Changing an antibody Fv at its contacts with a MazF toxin

The target is a MazF toxin, annotated as a transcriptional modulator of MazE/toxin, from the Patescibacteria group. MazF proteins are the toxin half of a toxin-antitoxin pair. Every structure and every binding outcome described here is inferred by computation; none is a laboratory observation.

Target sequence: MFYKIILIDFAFAESNNSKLRPALTLTKPSKQFGDLIVAAITSNILRKPQPGDVRIEKDDQDFVKTGLKTSSIIRLNKLVTIHVSRVKNELGVLPQKYHMNIHKGIKAVLSLS

The binder is an antibody Fv, a heavy-chain and a light-chain variable domain, each numbered sequentially from its first residue.

Starting design: VH: EVQLEQSGAELMKPGASVKISCKATGYSITDGIIEWIKQRPGHSLEWIGEIQPLLGRTYYNEKVKGKVTFTADASSNTAYMQLSSLTSEDSAVYYCARNLFGFGYWGQGTTLTVSS VL: DIELTQSPATLSVTPGDSVSLSCRASQSIGEELHWYQQKSHESPRLLIKYADVLESGIPSRFSGSGSGTDFTLSINSVETEDFGVYFCQQSLSYPLTFGGGTKLDIK

In silico complex, binder last:
């Protein structure tokens, strides 16, 4: 499993493309093309919950490992493939306690059993 | 085109302090993490720590806590490592490296010699 | 701290031989294992990232494999320019750590 929290130079839908965005890596860069799959992260925790949302709380004991500033949502219905050159920084890692939630969210979004 | 250029060799006396620079060209040092690595003659590579210039975050190997300070200056695109209270155990080659999915770019190394 | 143990410490080969270098982690690190080459009087050079991803510009005779605790760097048909010391490094947790190195010698 490859769950790093990164800053990317990429505009998700509805995003202002002048800003770096946090994202969760779901794959390592591919051997052949240097691309990886990432999920968007938002600090807008007031959004209506969507299937595949995984919430990270700043009060969590391991929150400091993420490198995020505040409580955030990993949006597993907002996946993109990016080239590794779009990765501008590595903020941290997703704590182990959330890994099962990622697996469940991916299964739900992709309609897997 | 990405390069890290380190300051030159240093000959220092015990008890002194030294500041080693690592100047980046071909990219902004706020893109990625700068790692600092020590290598004594005949020894393996030893991770000293890192600085994340974008966020100003630092992590130090516990073994060097209190001896080493990292800083970075985005306007000069340069990272720095300061070593204090030098001893002969600090004699080594020191590398900076850019970490973005691995240490892909390394400085040429800075030799520090601490002699009485 | 995650300890990386490389074996053998020295490996003597003739150019044209194929070799495998071992790196073992003291606990599972997934695929968070990277390989570097250091020639005499030079900076280390990244060869393999994340266990098996070849770095751009590295000859295809280099390859990596493994996950968890056991990792291998393979060199198919060693060339004279490949002699030097090889280090593995883990990136799973702080402190980041290197193995002790494997020296690849001629003969």
């Amino acid at each position: 499993m490859f769950y790093k929290i990164i800053l990317i130079d990429f505009a998700f839908a509805e995003s202002n493309n002048s800003k770096l965005r946090p994202a969760l890596t779901l794959t390592k860069p591919s051997k052949q093309f240097g691309d990886l799959i990432v999920a968007a992260i938002t600090s807008n925790i007031l959004r209506k919950p969507q299937p595949g949302d995984v919430r990270i709380e700043k009060d969590d004991q391991d929150f400091v490992k993420t490198g995020l500033k505040t409580s955030s949502i990993i949006r597993l219905n907002k996946l993109v493939t990016i080239h590794v050159s779009r990765v501008k920084n590595e903020l941290g890692v997703l704590p182990q306690k959330y890994h099962m939630n990622i697996h469940k969210g991916i299964k739900a979004v992709l309609s897997l059993s | 085109e990405v390069q890290l250029e380190q300051s030159g060799a240093e000959l220092m006396k015990p008890g002194a302090s030294v500041k080693i620079s690592c100047k980046a060209t071909g990219y902004s040092i706020t893109d990625g993490i700068i790692e600092w690595i020590k290598q004594r003659p005949g020894h393996s590579l030893e991770w000293i720590g890192e600085i994340q210039p974008l966020l100003g975050r630092t992590y130090y190997n516990e073994k060097v806590k209190g001896k080493v300070t990292f800083t970075a200056d985005a306007s000069s695109n340069t990272a720095y490592m300061q070593l204090s209270s030098l001893t002969s155990e600090d004699s080594a080659v020191y590398y900076c490296a850019r970490n973005l999915f691995g240490f892909g770019y390394w400085g040429q190394g800075t030799t520090l010699t601490v002699s009485s | 701290d995650i300890e990386l143990t490389q074996s053998p410490a020295t490996l003597s080969v003739t150019p044209g031989d194929s070799v495998s270098l071992s790196c073992r982690a003291s606990q599972s690190i997934g695929e968070e294992l990277h390989w570097y080459q250091q020639k005499s009087h030079e900076s280390p050079r990244l060869l393999i990232k994340y266990a098996d991803v070849l770095e751009s510009g590295i000859p295809s005779r280099f390859s990596g494999s493994g996950s968890g605790t056991d990792f291998t760097l393979s060199i198919n048909s060693v060339e004279t320019e490949d002699f030097g010391v090889y280090f593995c490094q883990q990136s799973l947790s702080y402190p980041l750590t290197f193995g002790g190195g494997t020296k690849l010698d001629i003969k």

In the starting model, the heavy chain covers the target's strand from Lys88 to Leu91, with Val87 beside it. Heavy-chain Gln52 bonds to target Asn89 and Glu90, Leu55 packs against target Leu91, and Leu100 and Phe101 sit over a greasy patch that includes target Val87. The light chain faces a basic area: its Glu31 and Asp52 pair with target Lys28, and its Glu32 pairs with target Lys4. This is the first working design.

Problem: The first mutant carries heavy-chain Q52H, in CDR-H2. Gln52 hydrogen-bonds to target Asn89 and to the backbone of target Glu90, and also packs against Asn89. What happens when a ring replaces the flexible amide?

Solution: Predicted affinity is much higher, and the change is carried forward. His52 keeps both hydrogen bonds, while the backbone of neighboring Gly32 now bonds to target Asn89 instead of Lys88. Histidine is polar enough to preserve the bonding, but the contacts alone do not explain so large a gain.

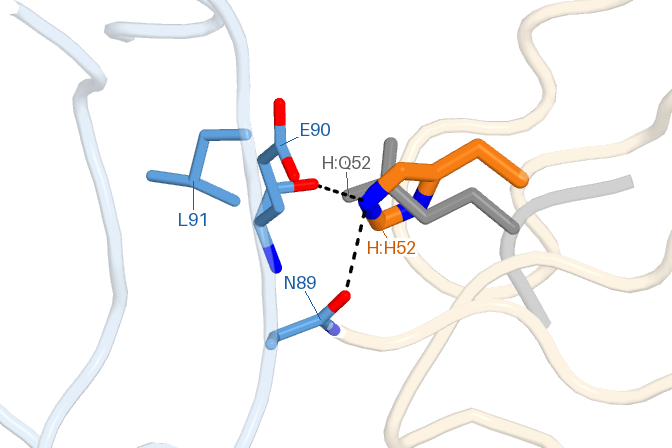
Heavy-chain Q52H, with the old side chain in gray, the new one in orange, and target residues Asn89, Glu90 and Leu91 in blue. Throughout, dashed lines are the polar contacts of just the one model drawn; some don't hold up in repeat predictions, and the text doesn't count them.

Problem: The next mutant has light-chain D52G, in CDR-L2. Asp52 forms a salt bridge with target Lys28 and packs against target Lys31. How much rests on this one acid?

Solution: The modelled interface deteriorates severely, so the working design keeps Asp52. Gly52 has no reliably modelled position. The likely reason is the loss of a negative charge that faces two target lysines.

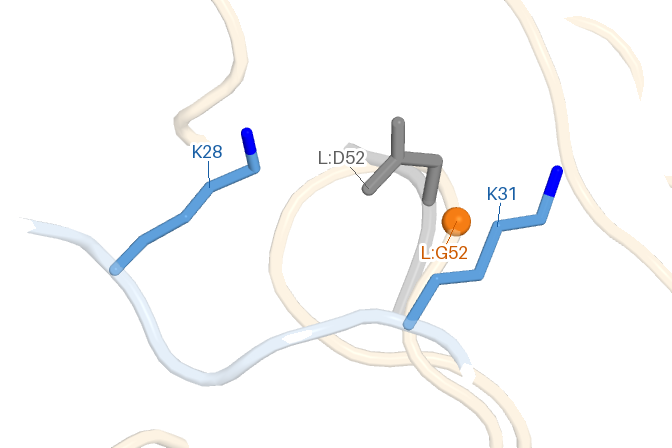
Light-chain D52G, with target residues Lys28 and Lys31.

Problem: Two changes arrive together: heavy-chain I33R + F101L. Ile33, in CDR-H1, only grazes target Glu90. Phe101, in CDR-H3, packs against target Ile6, Pro29, Val84 and Val87. Does the pair help or hurt?

Solution: The modelled interaction gets stronger, and both changes join the working design. Arg33 now forms a salt bridge with target Glu90, a plausible source of the gain, while the smaller Leu101 keeps only its packing on target Val87. This mutant cannot divide the credit between them.

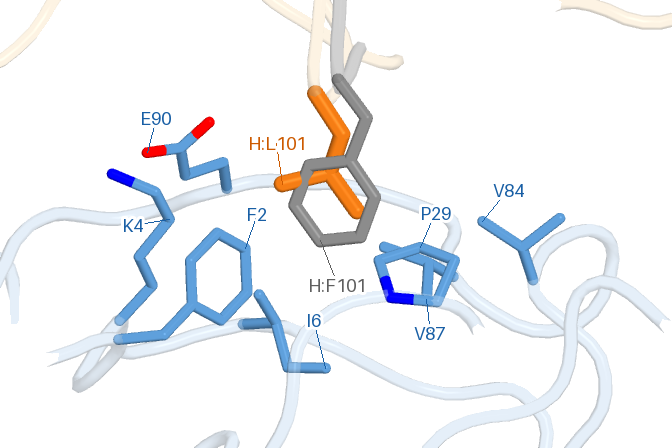
Heavy-chain F101L, with target residues Phe2, Lys4, Ile6, Pro29, Val84, Val87 and Glu90.

Problem: Light-chain L92S swaps a greasy residue for a small polar one in CDR-L3. Leu92 has no steady contact with the target. Does its identity matter?

Solution: Predicted affinity is essentially unchanged, and Leu92 stays. Ser92 has no steady target contact either, which fits a position outside the working interface.

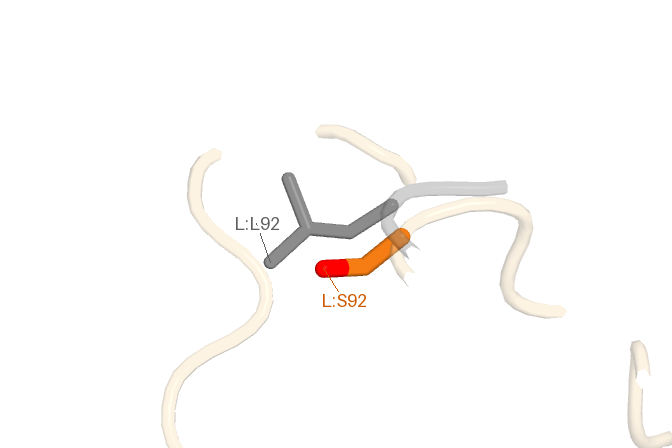
Light-chain L92S, with no target residue close enough to be drawn.

Problem: Heavy-chain L54F puts a larger, aromatic side chain in CDR-H2. Leu54 makes only light contact with target Leu7, Asn89 and Leu91. Is there something to gain from filling more space?

Solution: The modelled interface is about as good as before, and Leu54 is retained. Phe54 packs against target Leu7 and Leu91, but heavy-chain Arg57 trades its bond to the backbone of target Leu91 for one to the backbone of target Val64. Gains and losses may roughly cancel.

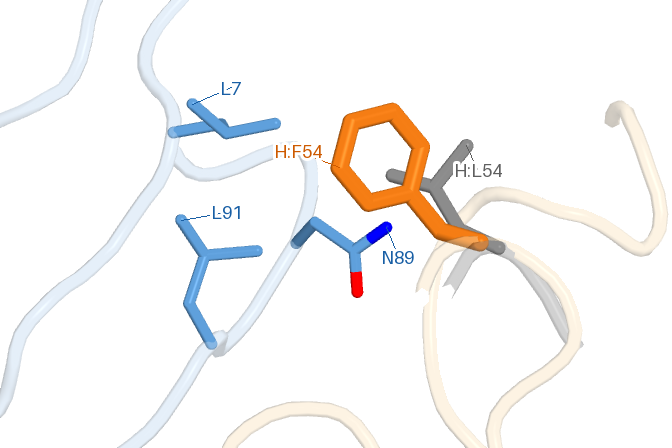
Heavy-chain L54F, with target residues Leu7, Asn89 and Leu91.

Problem: This mutant joins two CDR-H1 changes, heavy-chain D31E + G32H. Asp31 lightly touches target Lys88 and Asn89, while the backbone of Gly32 hydrogen-bonds to Asn89. What do a longer acid and a bulky ring do here?

Solution: Predicted affinity is much lower, and neither change is kept. The backbone of Glu31 takes up a bond to target Asn89, but His32 makes only slight contact with Lys88 and Asn89. Added bulk in a tight stretch is one possible cause; the contacts do not settle it, nor show which change does the harm.

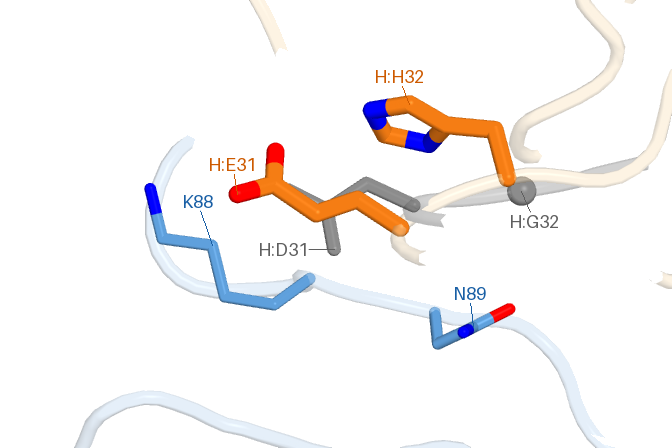
Heavy-chain D31E + G32H, with target residues Lys88 and Asn89.

Problem: Here one change falls on each chain: heavy-chain L55Q + light-chain D52Q. Leu55, in CDR-H2, packs against target Leu91, and Asp52 holds its salt bridge with target Lys28. Can neutral, polar glutamine serve in both places?

Solution: The modelled interaction gets far weaker, and the working design stands. Neither glutamine is placed with confidence. Losing a greasy contact and a charge pair together would fit the result, though the two effects cannot be separated here.

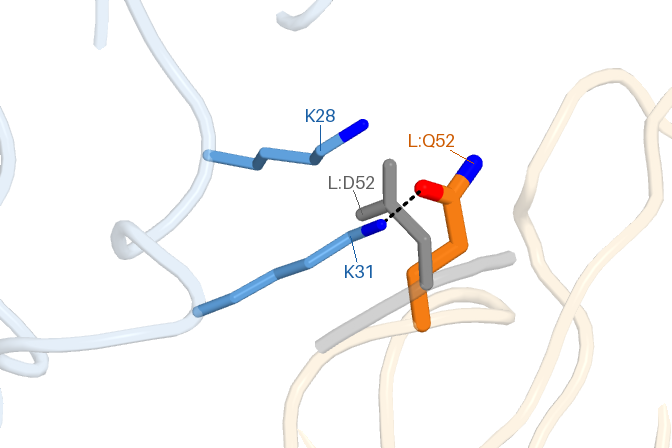
Light-chain D52Q, with target residues Lys28 and Lys31.

Problem: Heavy-chain L55R tests the CDR-H2 position alone. Leu55 rests against target Leu91. What does a long, positively charged side chain do in its place?

Solution: The modelled interface deteriorates, and Leu55 remains. Arg55 hydrogen-bonds to the backbone of target Gly67 but also lies against target Lys69. Two like charges close together, along with the lost packing on Leu91, probably outweigh the new bond.

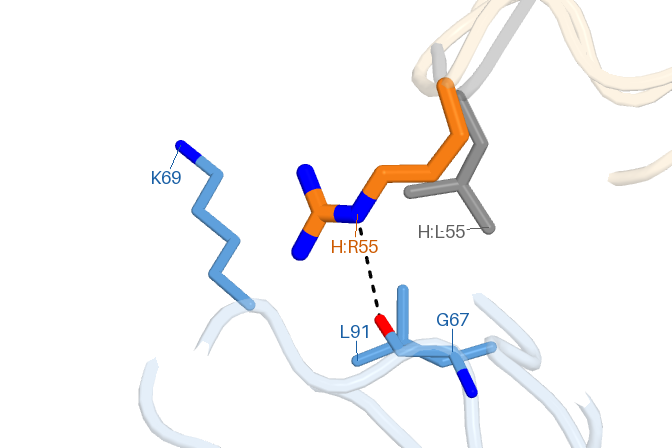
Heavy-chain L55R, with target residues Gly67, Lys69 and Leu91.

Problem: Heavy-chain R33I returns one CDR-H1 position to its starting residue, while Leu101 stays. Arg33 forms the salt bridge with target Glu90. Is that arginine contributing?

Solution: Predicted affinity is lower, so Arg33 is kept. Ile33 only brushes target Glu90 and cannot pair with its charge. The result supports a real contribution from Arg33 in the model, but leaves the effect of F101L unmeasured on its own.

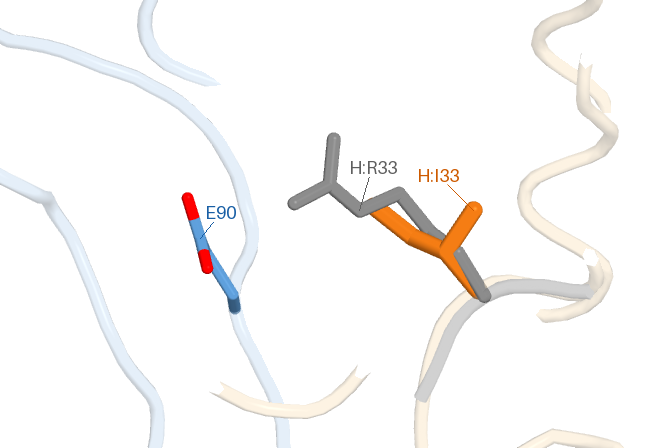
Heavy-chain R33I, with target residue Glu90.

Problem: Heavy-chain L55K places the other common basic residue at the CDR-H2 position, where Leu55 packs against target Leu91. Does lysine fare differently from arginine?

Solution: The modelled interaction gets much weaker, a larger drop than with arginine, and Leu55 stays. Lys55 bonds to the backbone of target Gly67 and packs there, yet contact with Leu91 is gone and Arg57 loses its bond to that residue's backbone. A greasy side chain seems to suit this spot better than a charged one.

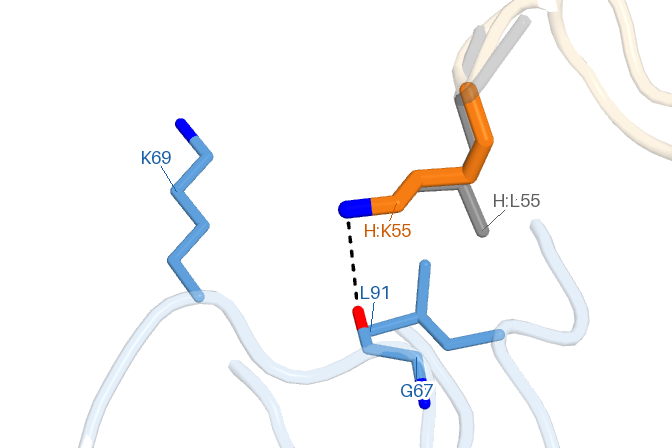
Heavy-chain L55K, with target residues Gly67, Lys69 and Leu91.

Problem: Light-chain D52Q now appears alone. Asp52 pairs with target Lys28; glutamine is polar but uncharged. Is polarity enough?

Solution: Predicted affinity falls sharply, and Asp52 is retained. Gln52 still packs against target Lys28, but the salt bridge is gone, as is the bond from the backbone of light-chain Tyr50 to Lys28. Contact without negative charge appears insufficient.

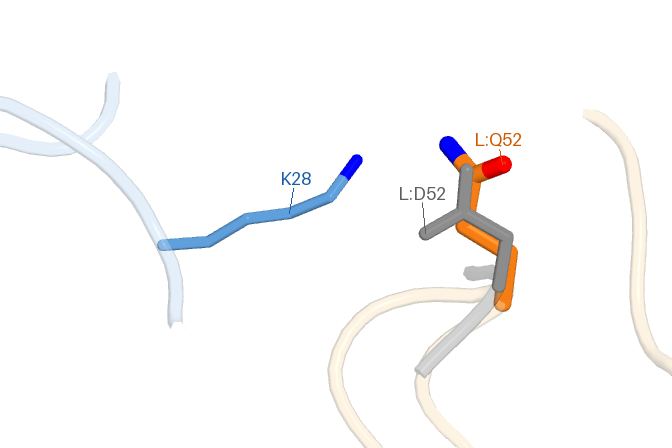
Light-chain D52Q, with target residue Lys28.

Problem: Heavy-chain D31S shortens and neutralizes a CDR-H1 residue. Asp31 makes only light contact with target Lys88 and Asn89. What does a small hydroxyl offer instead?

Solution: The modelled interface improves, and Ser31 enters the working design. Its side chain hydrogen-bonds to the backbone of target Lys88, a contact Asp31 lacks, and this probably accounts for some of the gain.

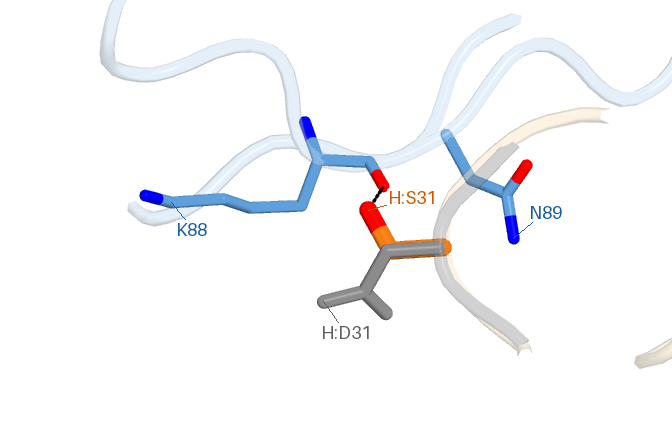
Heavy-chain D31S, with target residues Lys88 and Asn89.

Problem: Another mutant spans both chains: heavy-chain G32T + light-chain Y50F. The backbone of Gly32 bonds to target Asn89. Tyr50, in CDR-L2, packs against target Phe2 and Lys4, and its backbone bonds to Lys28. How do they fare together?

Solution: The modelled interaction gets weaker, and neither change is adopted. Phe50 keeps the backbone bond and packs more widely, reaching target Lys28 and Pro29. Thr32, however, barely meets Asn89, and Ser31 loses its bond to Lys88. Those lost hydrogen bonds may explain the decline, but the changes are not tested apart.

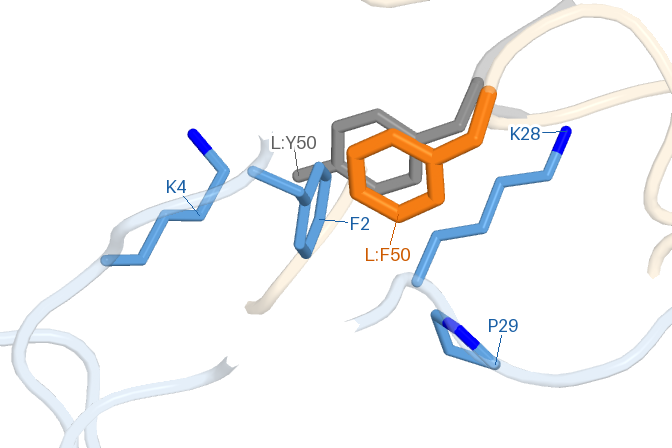
Light-chain Y50F, with target residues Phe2, Lys4, Lys28 and Pro29.

Problem: Heavy-chain L100Y brings a larger, aromatic side chain with a hydroxyl into CDR-H3. Leu100 packs against target Val87, Lys88 and Asn89. Is the bigger residue accommodated?

Solution: Predicted affinity is much lower, and Leu100 stays. Tyr100 packs against target Val87 and Lys88 and bonds to the backbone of Val87, but no longer packs on Asn89. Its size may disturb the fit, although the listed contacts do not account for so large a loss.

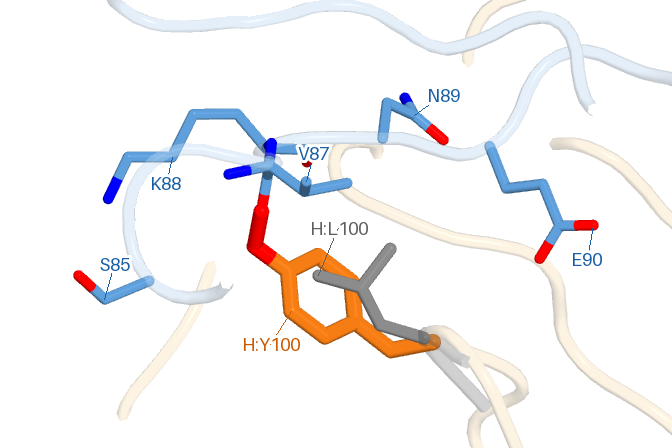
Heavy-chain L100Y, with target residues Ser85, Val87, Lys88, Asn89 and Glu90.

Problem: Two neighboring CDR-L2 changes come together, light-chain D52W + V53I. Asp52 pairs with target Lys28, and Val53 packs against target Lys28, Pro29 and Lys31. Can greasy bulk replace the charge?

Solution: The modelled interface deteriorates badly, and both original residues remain. Trp52 packs against target Ser30 and Lys31, while Ile53 keeps only Pro29. The lost salt bridge is a likely cause, though the share due to V53I is unknown.

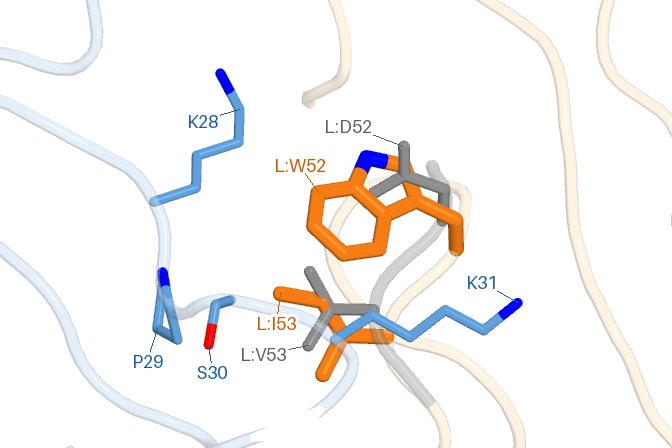
Light-chain D52W + V53I, with target residues Lys28, Pro29, Ser30 and Lys31.

The overall best is therefore the working design that gained Ser31, carrying heavy-chain Q52H, I33R, F101L and D31S. Its predicted affinity is much higher than that of the starting design.

Final design: VH: EVQLEQSGAELMKPGASVKISCKATGYSITSGRIEWIKQRPGHSLEWIGEIHPLLGRTYYNEKVKGKVTFTADASSNTAYMQLSSLTSEDSAVYYCARNLLGFGYWGQGTTLTVSS VL: DIELTQSPATLSVTPGDSVSLSCRASQSIGEELHWYQQKSHESPRLLIKYADVLESGIPSRFSGSGSGTDFTLSINSVETEDFGVYFCQQSLSYPLTFGGGTKLDIK

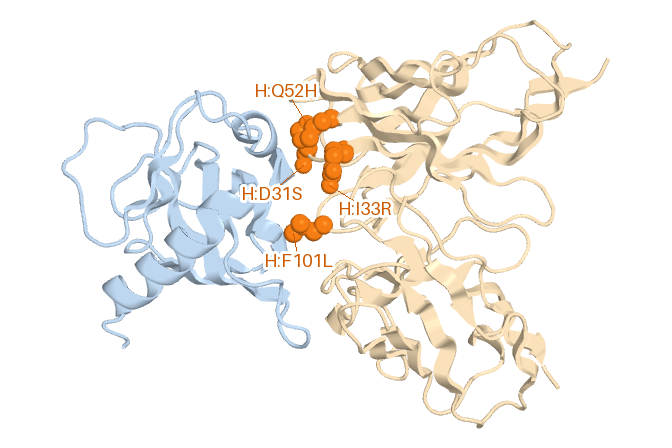
The whole final complex, with the target in pale blue, the binder in pale orange, and the side chains that differ from the start as orange spheres.

What does this target want from a binder? On the light chain, the predictions most consistently favor an acid at position 52, facing target Lys28: glycine and glutamine each do much worse alone, and tryptophan does so alongside V53I. Glu31 and Glu32 also pair with target lysines, but are never varied.

On the heavy chain, the predictions favor histidine at 52, arginine at 33 to meet target Glu90, and serine rather than aspartate at 31. Position 55 favors greasy leucine against target Leu91; arginine and lysine both lower predicted affinity. Leucine also outperforms tyrosine at 100. Gly32 looks worth keeping, with some doubt, because histidine and threonine are tried there only alongside other changes. Leu101 belongs to the best design, but its own effect remains unknown. Heavy-chain position 54 and light-chain position 92 tolerate the single swaps tried. Overall, the predictions advise against giving up the acid facing Lys28, putting a basic residue near Lys69, or assuming that a larger side chain or an extra contact means tighter binding.